Variants of a helical minibinder against a bacterial YdhG-like protein

The starting design is an 83-residue minibinder with two helices, and its target is a bacterial YdhG-like domain-containing protein. The first helix lies across the target's strands and loops and supplies most of the interface. All structures and outcomes here come from computation, and none has been checked in the laboratory.

Target sequence: MNASEQIDQLIERTADWRGKTLASVRKIILEADKEIVEEWKWMGSPVWSRDGIIAVGNPHKGKVKLTFMYGAKLADPDKLFNAGFEGNERRAIDFFEGDKVNARALKDLIRAAVEYNQARKPTKAPAAKAKKAATAKKAGKR

Starting design: MSARERRKERLLRPLRSEFLDMKERFDPIKVDYLIALDLYARAGGGEERERARRGAERAGRKFRGAEREYERFLARVEPVERM

Computed backbone of the complex, before any changes:
């Protein structure tokens, strides 16, 4: 079962306003950028990625949370972020029952997150160095 | 719905609630680990890189603890799912 099908099932199993909100948020994310891919990671969470992770979404008790990996680094002119302020980097949008999802503002924020990832693409040197260091540590076992 | 399916549902319902609580507690742990890994991958050298490495190790320990809790939870769910 692929990631999109697993997200479909999560929405279907969430048979209340939270499922509808998550479906709306998902649609807006995918409409913001056609190259965004869906993933199903980390103990069963929807993940939206382009050039790195953009956001993680989950229904919780009494809310739907959308967490932006580097939300603190993004301009948020419409003040969508309302949670996650204890994080130095992450920020979140908590959607509550009766909230309307501001599709224009959310698309703008998603696009800003994509641009942030693209401006910070990792270089090959750090990845290669990390791989060599991990191999040396394994070989120098105790 | 059959009697077996009704009994299975009665056992699954509280497990679903417990799962949602667990996922909510794990959300910041998961994202913080990803951030720590990304910061390490992008760190230059010297002290900045060593700090980022230690940060990734600390966040990784928290994440692996969450994974063990999740695996223990799944082990409790599996016999009910097989019913």
């Amino acid at each position: 079962m692929n990631a999109s099908e697993q997200i479909d099932q999560l929405i279907e199993r969430t048979a209340d306003w939270r499922g509808k909100t998550l479906a709306s948020v998902r649609k807006i994310i995918l409409e913001a950028d056609k190259e965004i891919v869906e993933e199903w990671k980390w103990m069963g969470s929807p993940v939206w990625s382009r050039d790195g992770i953009i956001a993680v979404g989950n229904p919780h008790k009494g809310k739907v949370k959308l967490t932006f990996m580097y939300g603190a680094k993004l301009a948020d002119p419409d003040k969508l972020f309302n949670a996650g302020f204890e994080g130095n980097e992450r920020r979140a949008i908590d959607f509550f029952e009766g909230d309307k999802v501001n599709a224009r503002a959310l698309k703008d924020l998603i696009r800003a997150a994509v641009e942030y990832n693209q401006a910070r693409k990792p270089t090959k040197a750090p990845a290669a160095k990390a791989k060599k260091a991990a191999t040396a540590k394994k070989a120098g076992k105790r | 719905m059959s009697a077996r399916e009704r009994r299975k549902e009665r056992l699954l319902r509280p497990l679903r609630s417990e799962f949602l609580d667990m996922k909510e507690r794990f959300d910041p742990i998961k994202v913080d680990y990803l951030i720590a890994l990304d910061l390490y991958a992008r760190a230059g050298g010297g002290e900045e890189r060593e700090r980022a490495r230690r940060g990734a190790e600390r966040a990784g320990r928290k994440f692996r603890g969450a994974e063990r809790e999740y695996e223990r939870f799944l082990a409790r769910v599996e016999p009910v799912e097989r019913m």

Along the first helix, binder D21 and E24 pair with target K61 and K63. Binder V31, L34 and I35 form a nonpolar middle, while D32 and D38 pair with target R90 and R120. From the second helix, binder F63 and Y70 rest against target W42 and M43. Each mutant is made from, and compared with, the incumbent, meaning the best design so far.

With D21E, E24Y and R42Y, predicted binding is greatly reduced. The original residues engage target K61, K63 and R120 through salt bridges or hydrogen bonds. The mutant cannot be placed reliably, so its contacts cannot show which change matters.

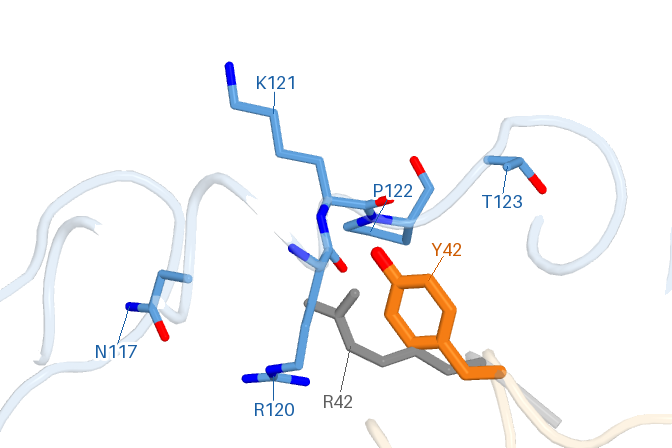
R42Y, overlaid on the incumbent's pose near target R120 and P122, with the old side chain gray, the new one orange and target residues blue. Here and below, any dashes link polar atoms that lie close in one sampled model; the text goes by what most predictions agree on, which may be fewer bonds.

I35S, L39M and A66S are together predicted to diminish binding sharply. Binder I35 nestles among target M69, Y70, E89 and R90, whereas L39 and A66 only graze the target. No dependable pose emerges, but losing the isoleucine's nonpolar bulk is a plausible cause.

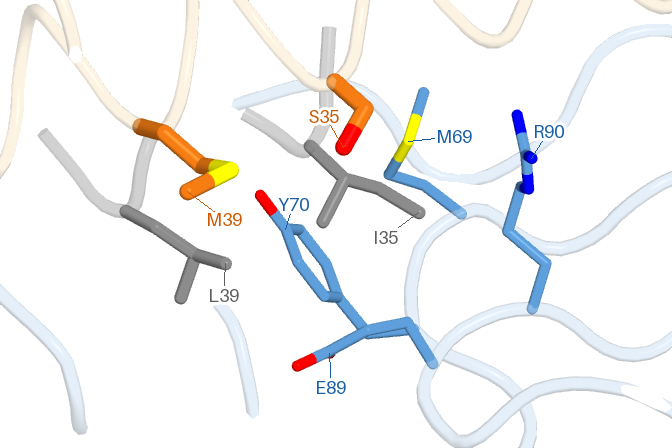
I35S and L39M beside target M69, Y70, E89 and R90.

Combining D21L with D38E leaves predicted binding much reduced. Leucine still touches target K61 but cannot form the salt bridge, and binder S17 loses its hydrogen bond to that lysine. Binder E38 keeps the aspartate's links to target Y70 and R120, which points to position 21, although the longer acid may also carry a cost.

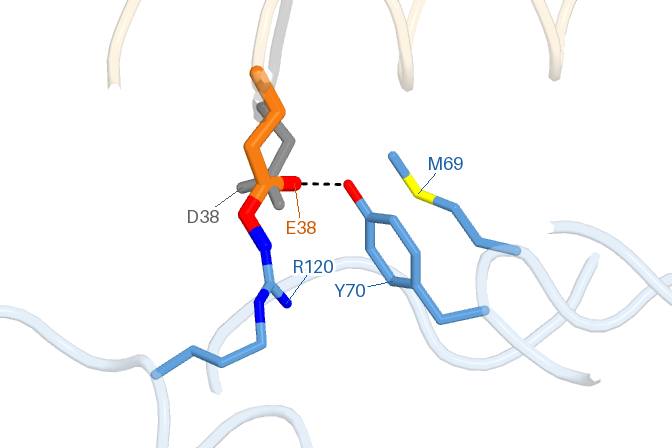
D38E with target M69, Y70 and R120.

For L20R, L34Q and R53M, predicted binding is strongly reduced, and the mutant's placement is uncertain. Of the three original residues, only binder L34 is well engaged, against target W42 and I53. A polar amide probably suits that greasy surface poorly.

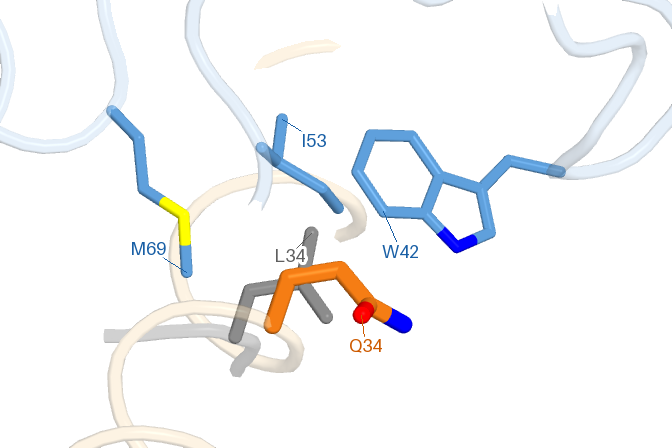
L34Q near target W42, I53 and M69.

The pair D21V and D32Q is predicted to diminish binding greatly. Both changes remove acids, the partners of target K61 and R90 respectively. Lost charge pairing is a reasonable explanation, though there is no trustworthy pose to confirm it.

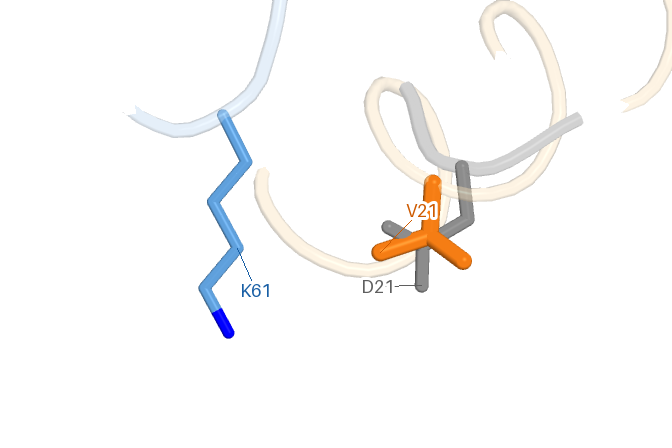
D21V next to target K61.

With M22L and D27M, predicted binding is greatly improved. Binder D27 hydrogen-bonds to target N58 and H60, whereas methionine lies against target W42 and M43. Binder L22 reaches target M43, where M22 has no lasting contact, and binder F19 joins it. Covering this nonpolar loop seems to outweigh the lost hydrogen bonds, including those from binder K30, though neither change is tested alone. This mutant becomes the incumbent.

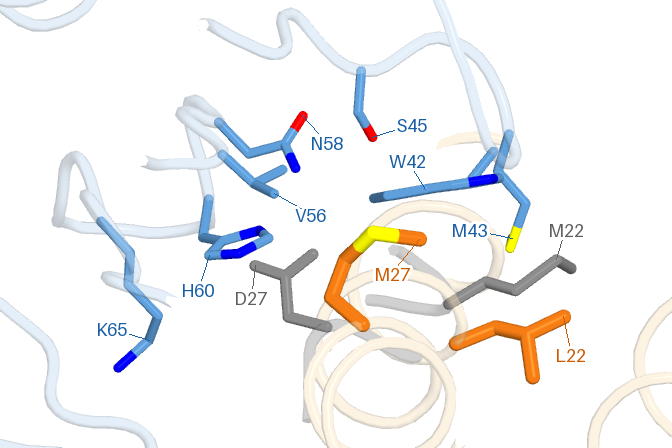
D27M and M22L with target W42, M43, N58 and H60.

Predicted binding is sharply reduced by D38Q with R42Q. In the incumbent, binder D38 bonds to target Y70 and R120, and binder R42 to the backbone of R120. The mutant sits differently, with Q38 against target W42 and M69 and Q42 bonded to target Y70. The links to R120 may therefore help hold the helix in register.

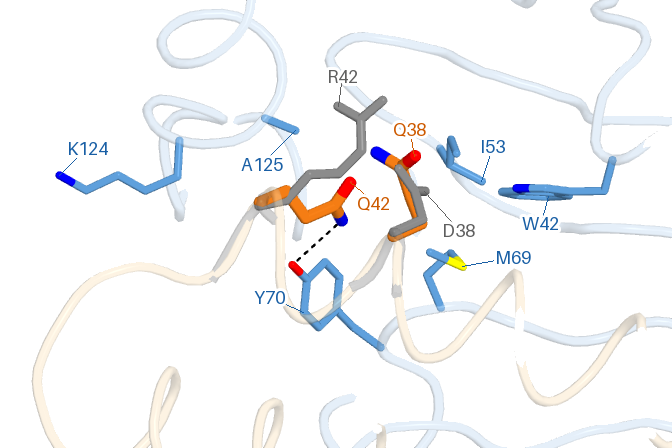
R42Q and D38Q near target W42, M69 and Y70, with the incumbent overlaid on the new pose.

I35N and R42P are predicted to diminish binding severely, and no reliable pose results. Asparagine puts a polar group where isoleucine meets target M69 and Y70. Proline removes the side chain that bonds to target R120 and may also distort the end of the helix.

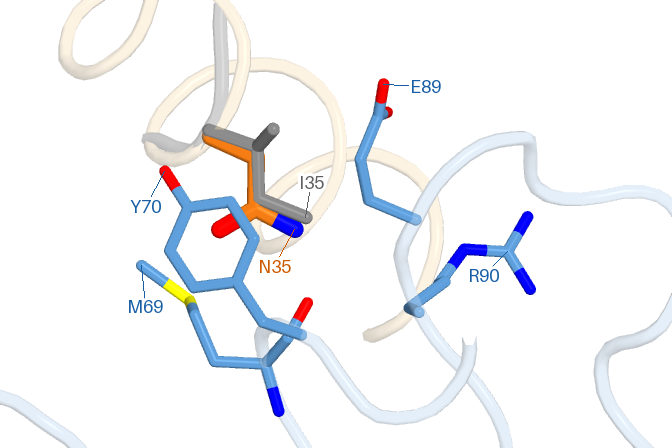
I35N, overlaid on the incumbent's pose, among target M69, Y70, E89 and R90.

The set K30Y, Y40L and G55R is predicted to boost binding. Binder K30 touches target W42, while the broader tyrosine covers both K41 and W42. On the second helix, R55 adds a salt bridge to target E89 that glycine cannot offer. Binder position 40 makes no lasting contact either way. The pose shifts, bringing binder D38 and L39 against target Y70. The ring or the new charge pair could explain the gain, and all three changes pass into the new incumbent.

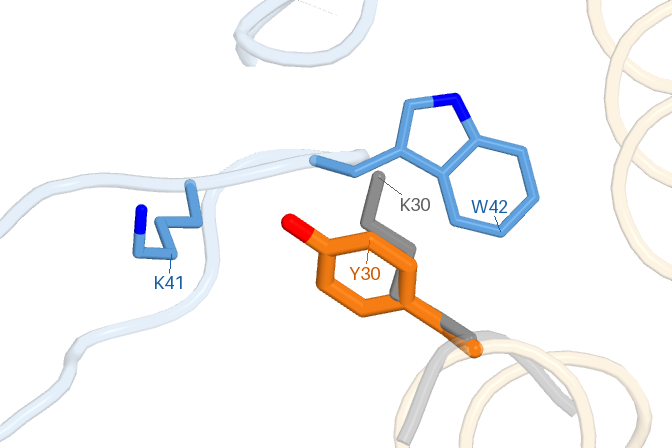
K30Y beside target K41 and W42.

With I35W and E81P, predicted binding is reduced. Tryptophan keeps the isoleucine's neighbors, but the pose moves, parting binder V31, L34 and R55 from target T67, M69 and E89 respectively. The ring may be too large for the site. Binder E81 only brushes target R142, though an effect of proline cannot be excluded.

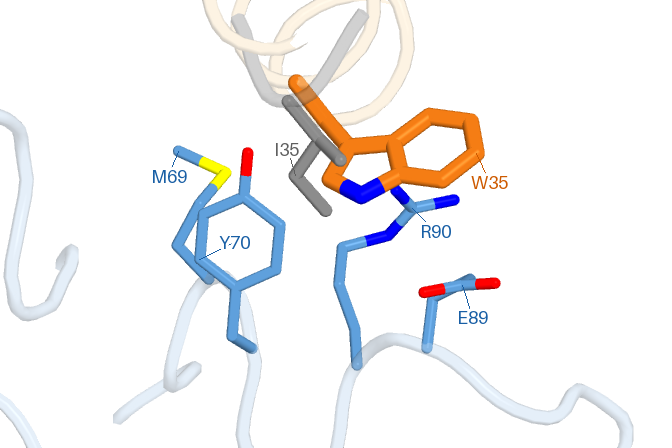
I35W among target M69, Y70, E89 and R90.

K23L, I35M and A41Y leave predicted binding essentially unchanged, so the incumbent stays. Leucine gives up the lysine's hydrogen bonds to target M43, G44 and N58 but fits against M43, N58 and H60. Methionine retains most of the isoleucine's contacts. Tyrosine trades backbone bonds with target T123 and K124 for contact with P122. These exchanges may each be mild, or they may cancel.

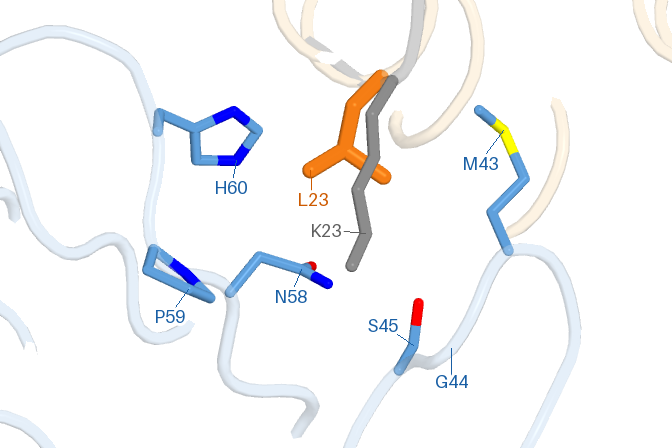
K23L with target M43, G44, N58 and H60.

Together, R16E and K23D are predicted to diminish binding greatly. Binder position 16 stays off the interface. The short aspartate bonds to target N58 and H60 but loses the lysine's hold on M43 and G44, and binder M27 also leaves target M43. Since leucine appears tolerated here, lost packing or the added negative charge is a likelier cause than lost hydrogen bonds.

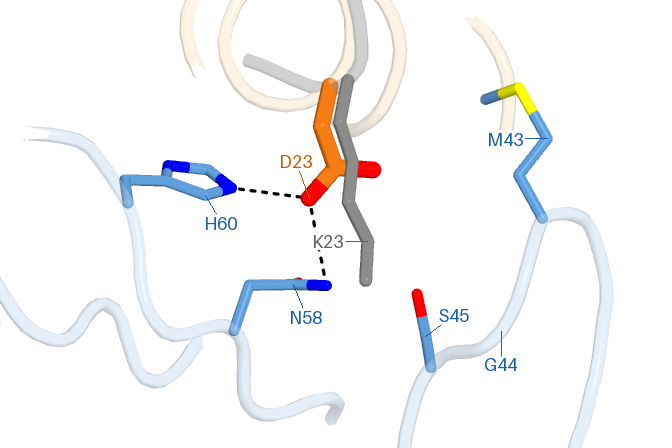
K23D near target M43, G44, N58 and H60.

Predicted binding is about the same with L22Y and R64N, and neither is kept. In the present pose, leucine and tyrosine alike only skim target M43, and binder position 64 has no persistent partner.

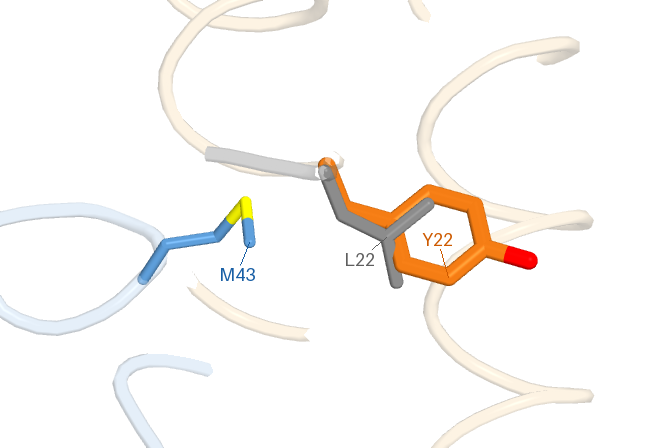
L22Y beside target M43.

For D38L with R42H, predicted binding is heavily reduced. Leucine still touches target Y70 but forfeits the hydrogen bond to it and the salt bridge to R120. Binder R42 bonds to the backbone of target D51, N117 and R120, while histidine merely grazes R120 and P122. The pose shifts, consistent with the loss of a polar anchor.

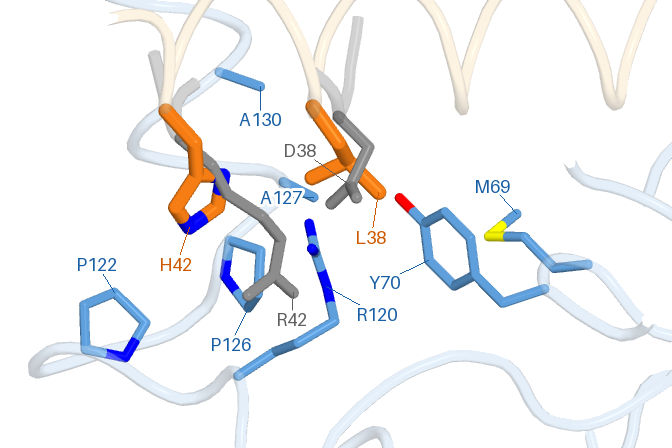
R42H and D38L near target Y70, R120 and P122, with the incumbent overlaid on the new pose.

M27W, I35N and F63W are predicted to diminish binding by a wide margin. Binder W27 leaves target W42 and M43 for S45, V56 and T67. Binder N35 replaces broad packing with a hydrogen bond to the backbone of target M69, while binder W63 stays on target W42. The first two changes look the likelier causes.

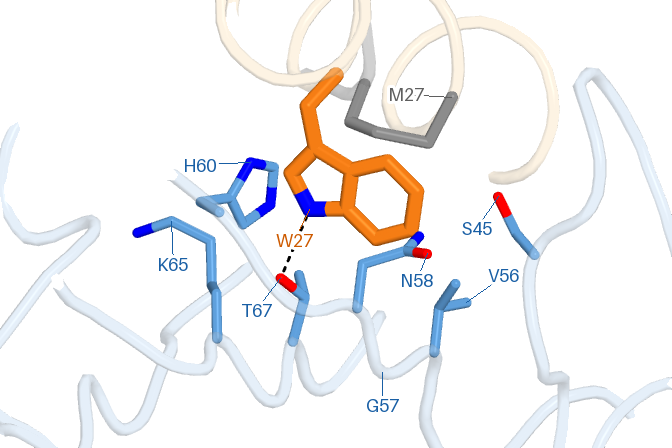
M27W among target S45, V56, N58 and T67.

With Y30L, D38P and L39A, predicted binding is greatly reduced. Leucine keeps target W42 but loses K41, and binder positions 38 and 39 both let go of target Y70 as the pose shifts. Proline also removes the salt bridge to target R120 and probably disturbs the helix.

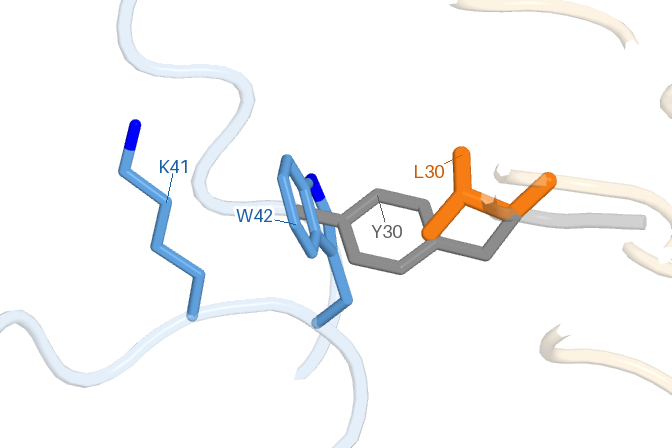
Y30L next to target K41 and W42.

The best design overall carries M22L, D27M, K30Y, Y40L and G55R. Its predicted binding is greatly improved over the start, and its interface is modeled with confidence.

Final design: MSARERRKERLLRPLRSEFLDLKERFMPIYVDYLIALDLLARAGGGEERERARRRAERAGRKFRGAEREYERFLARVEPVERM

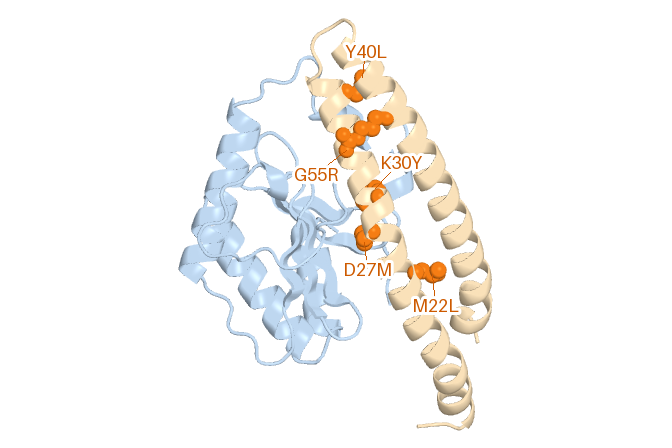
The whole final complex, with the target pale blue, the binder pale orange and side chains that differ from the start as orange spheres.

The predictions favor a helix with a nonpolar center and polar anchors on both sides, though every preference is inferred from grouped changes. Target W42 and M43 are best covered by nonpolar and aromatic side chains: methionine at binder position 27 and tyrosine at 30, supported by binder F19, F26, F63 and Y70. Binder positions 34 and 35 suit medium-sized hydrophobic residues, with leucine at 34 and isoleucine or perhaps methionine at 35. Position 23 appears to accept lysine or leucine.

Around that center, the favored design keeps aspartates at binder positions 21, 32 and 38 facing target K61, R90 and R120. It places arginine at 42 to reach the target's backbone and at 55 to meet target E89. The predictions argue against removing those acids or R42, putting polar residues at 34 or 35, placing an acid at 23 or 27, crowding 27 or 35 with tryptophan, and introducing proline into the first helix.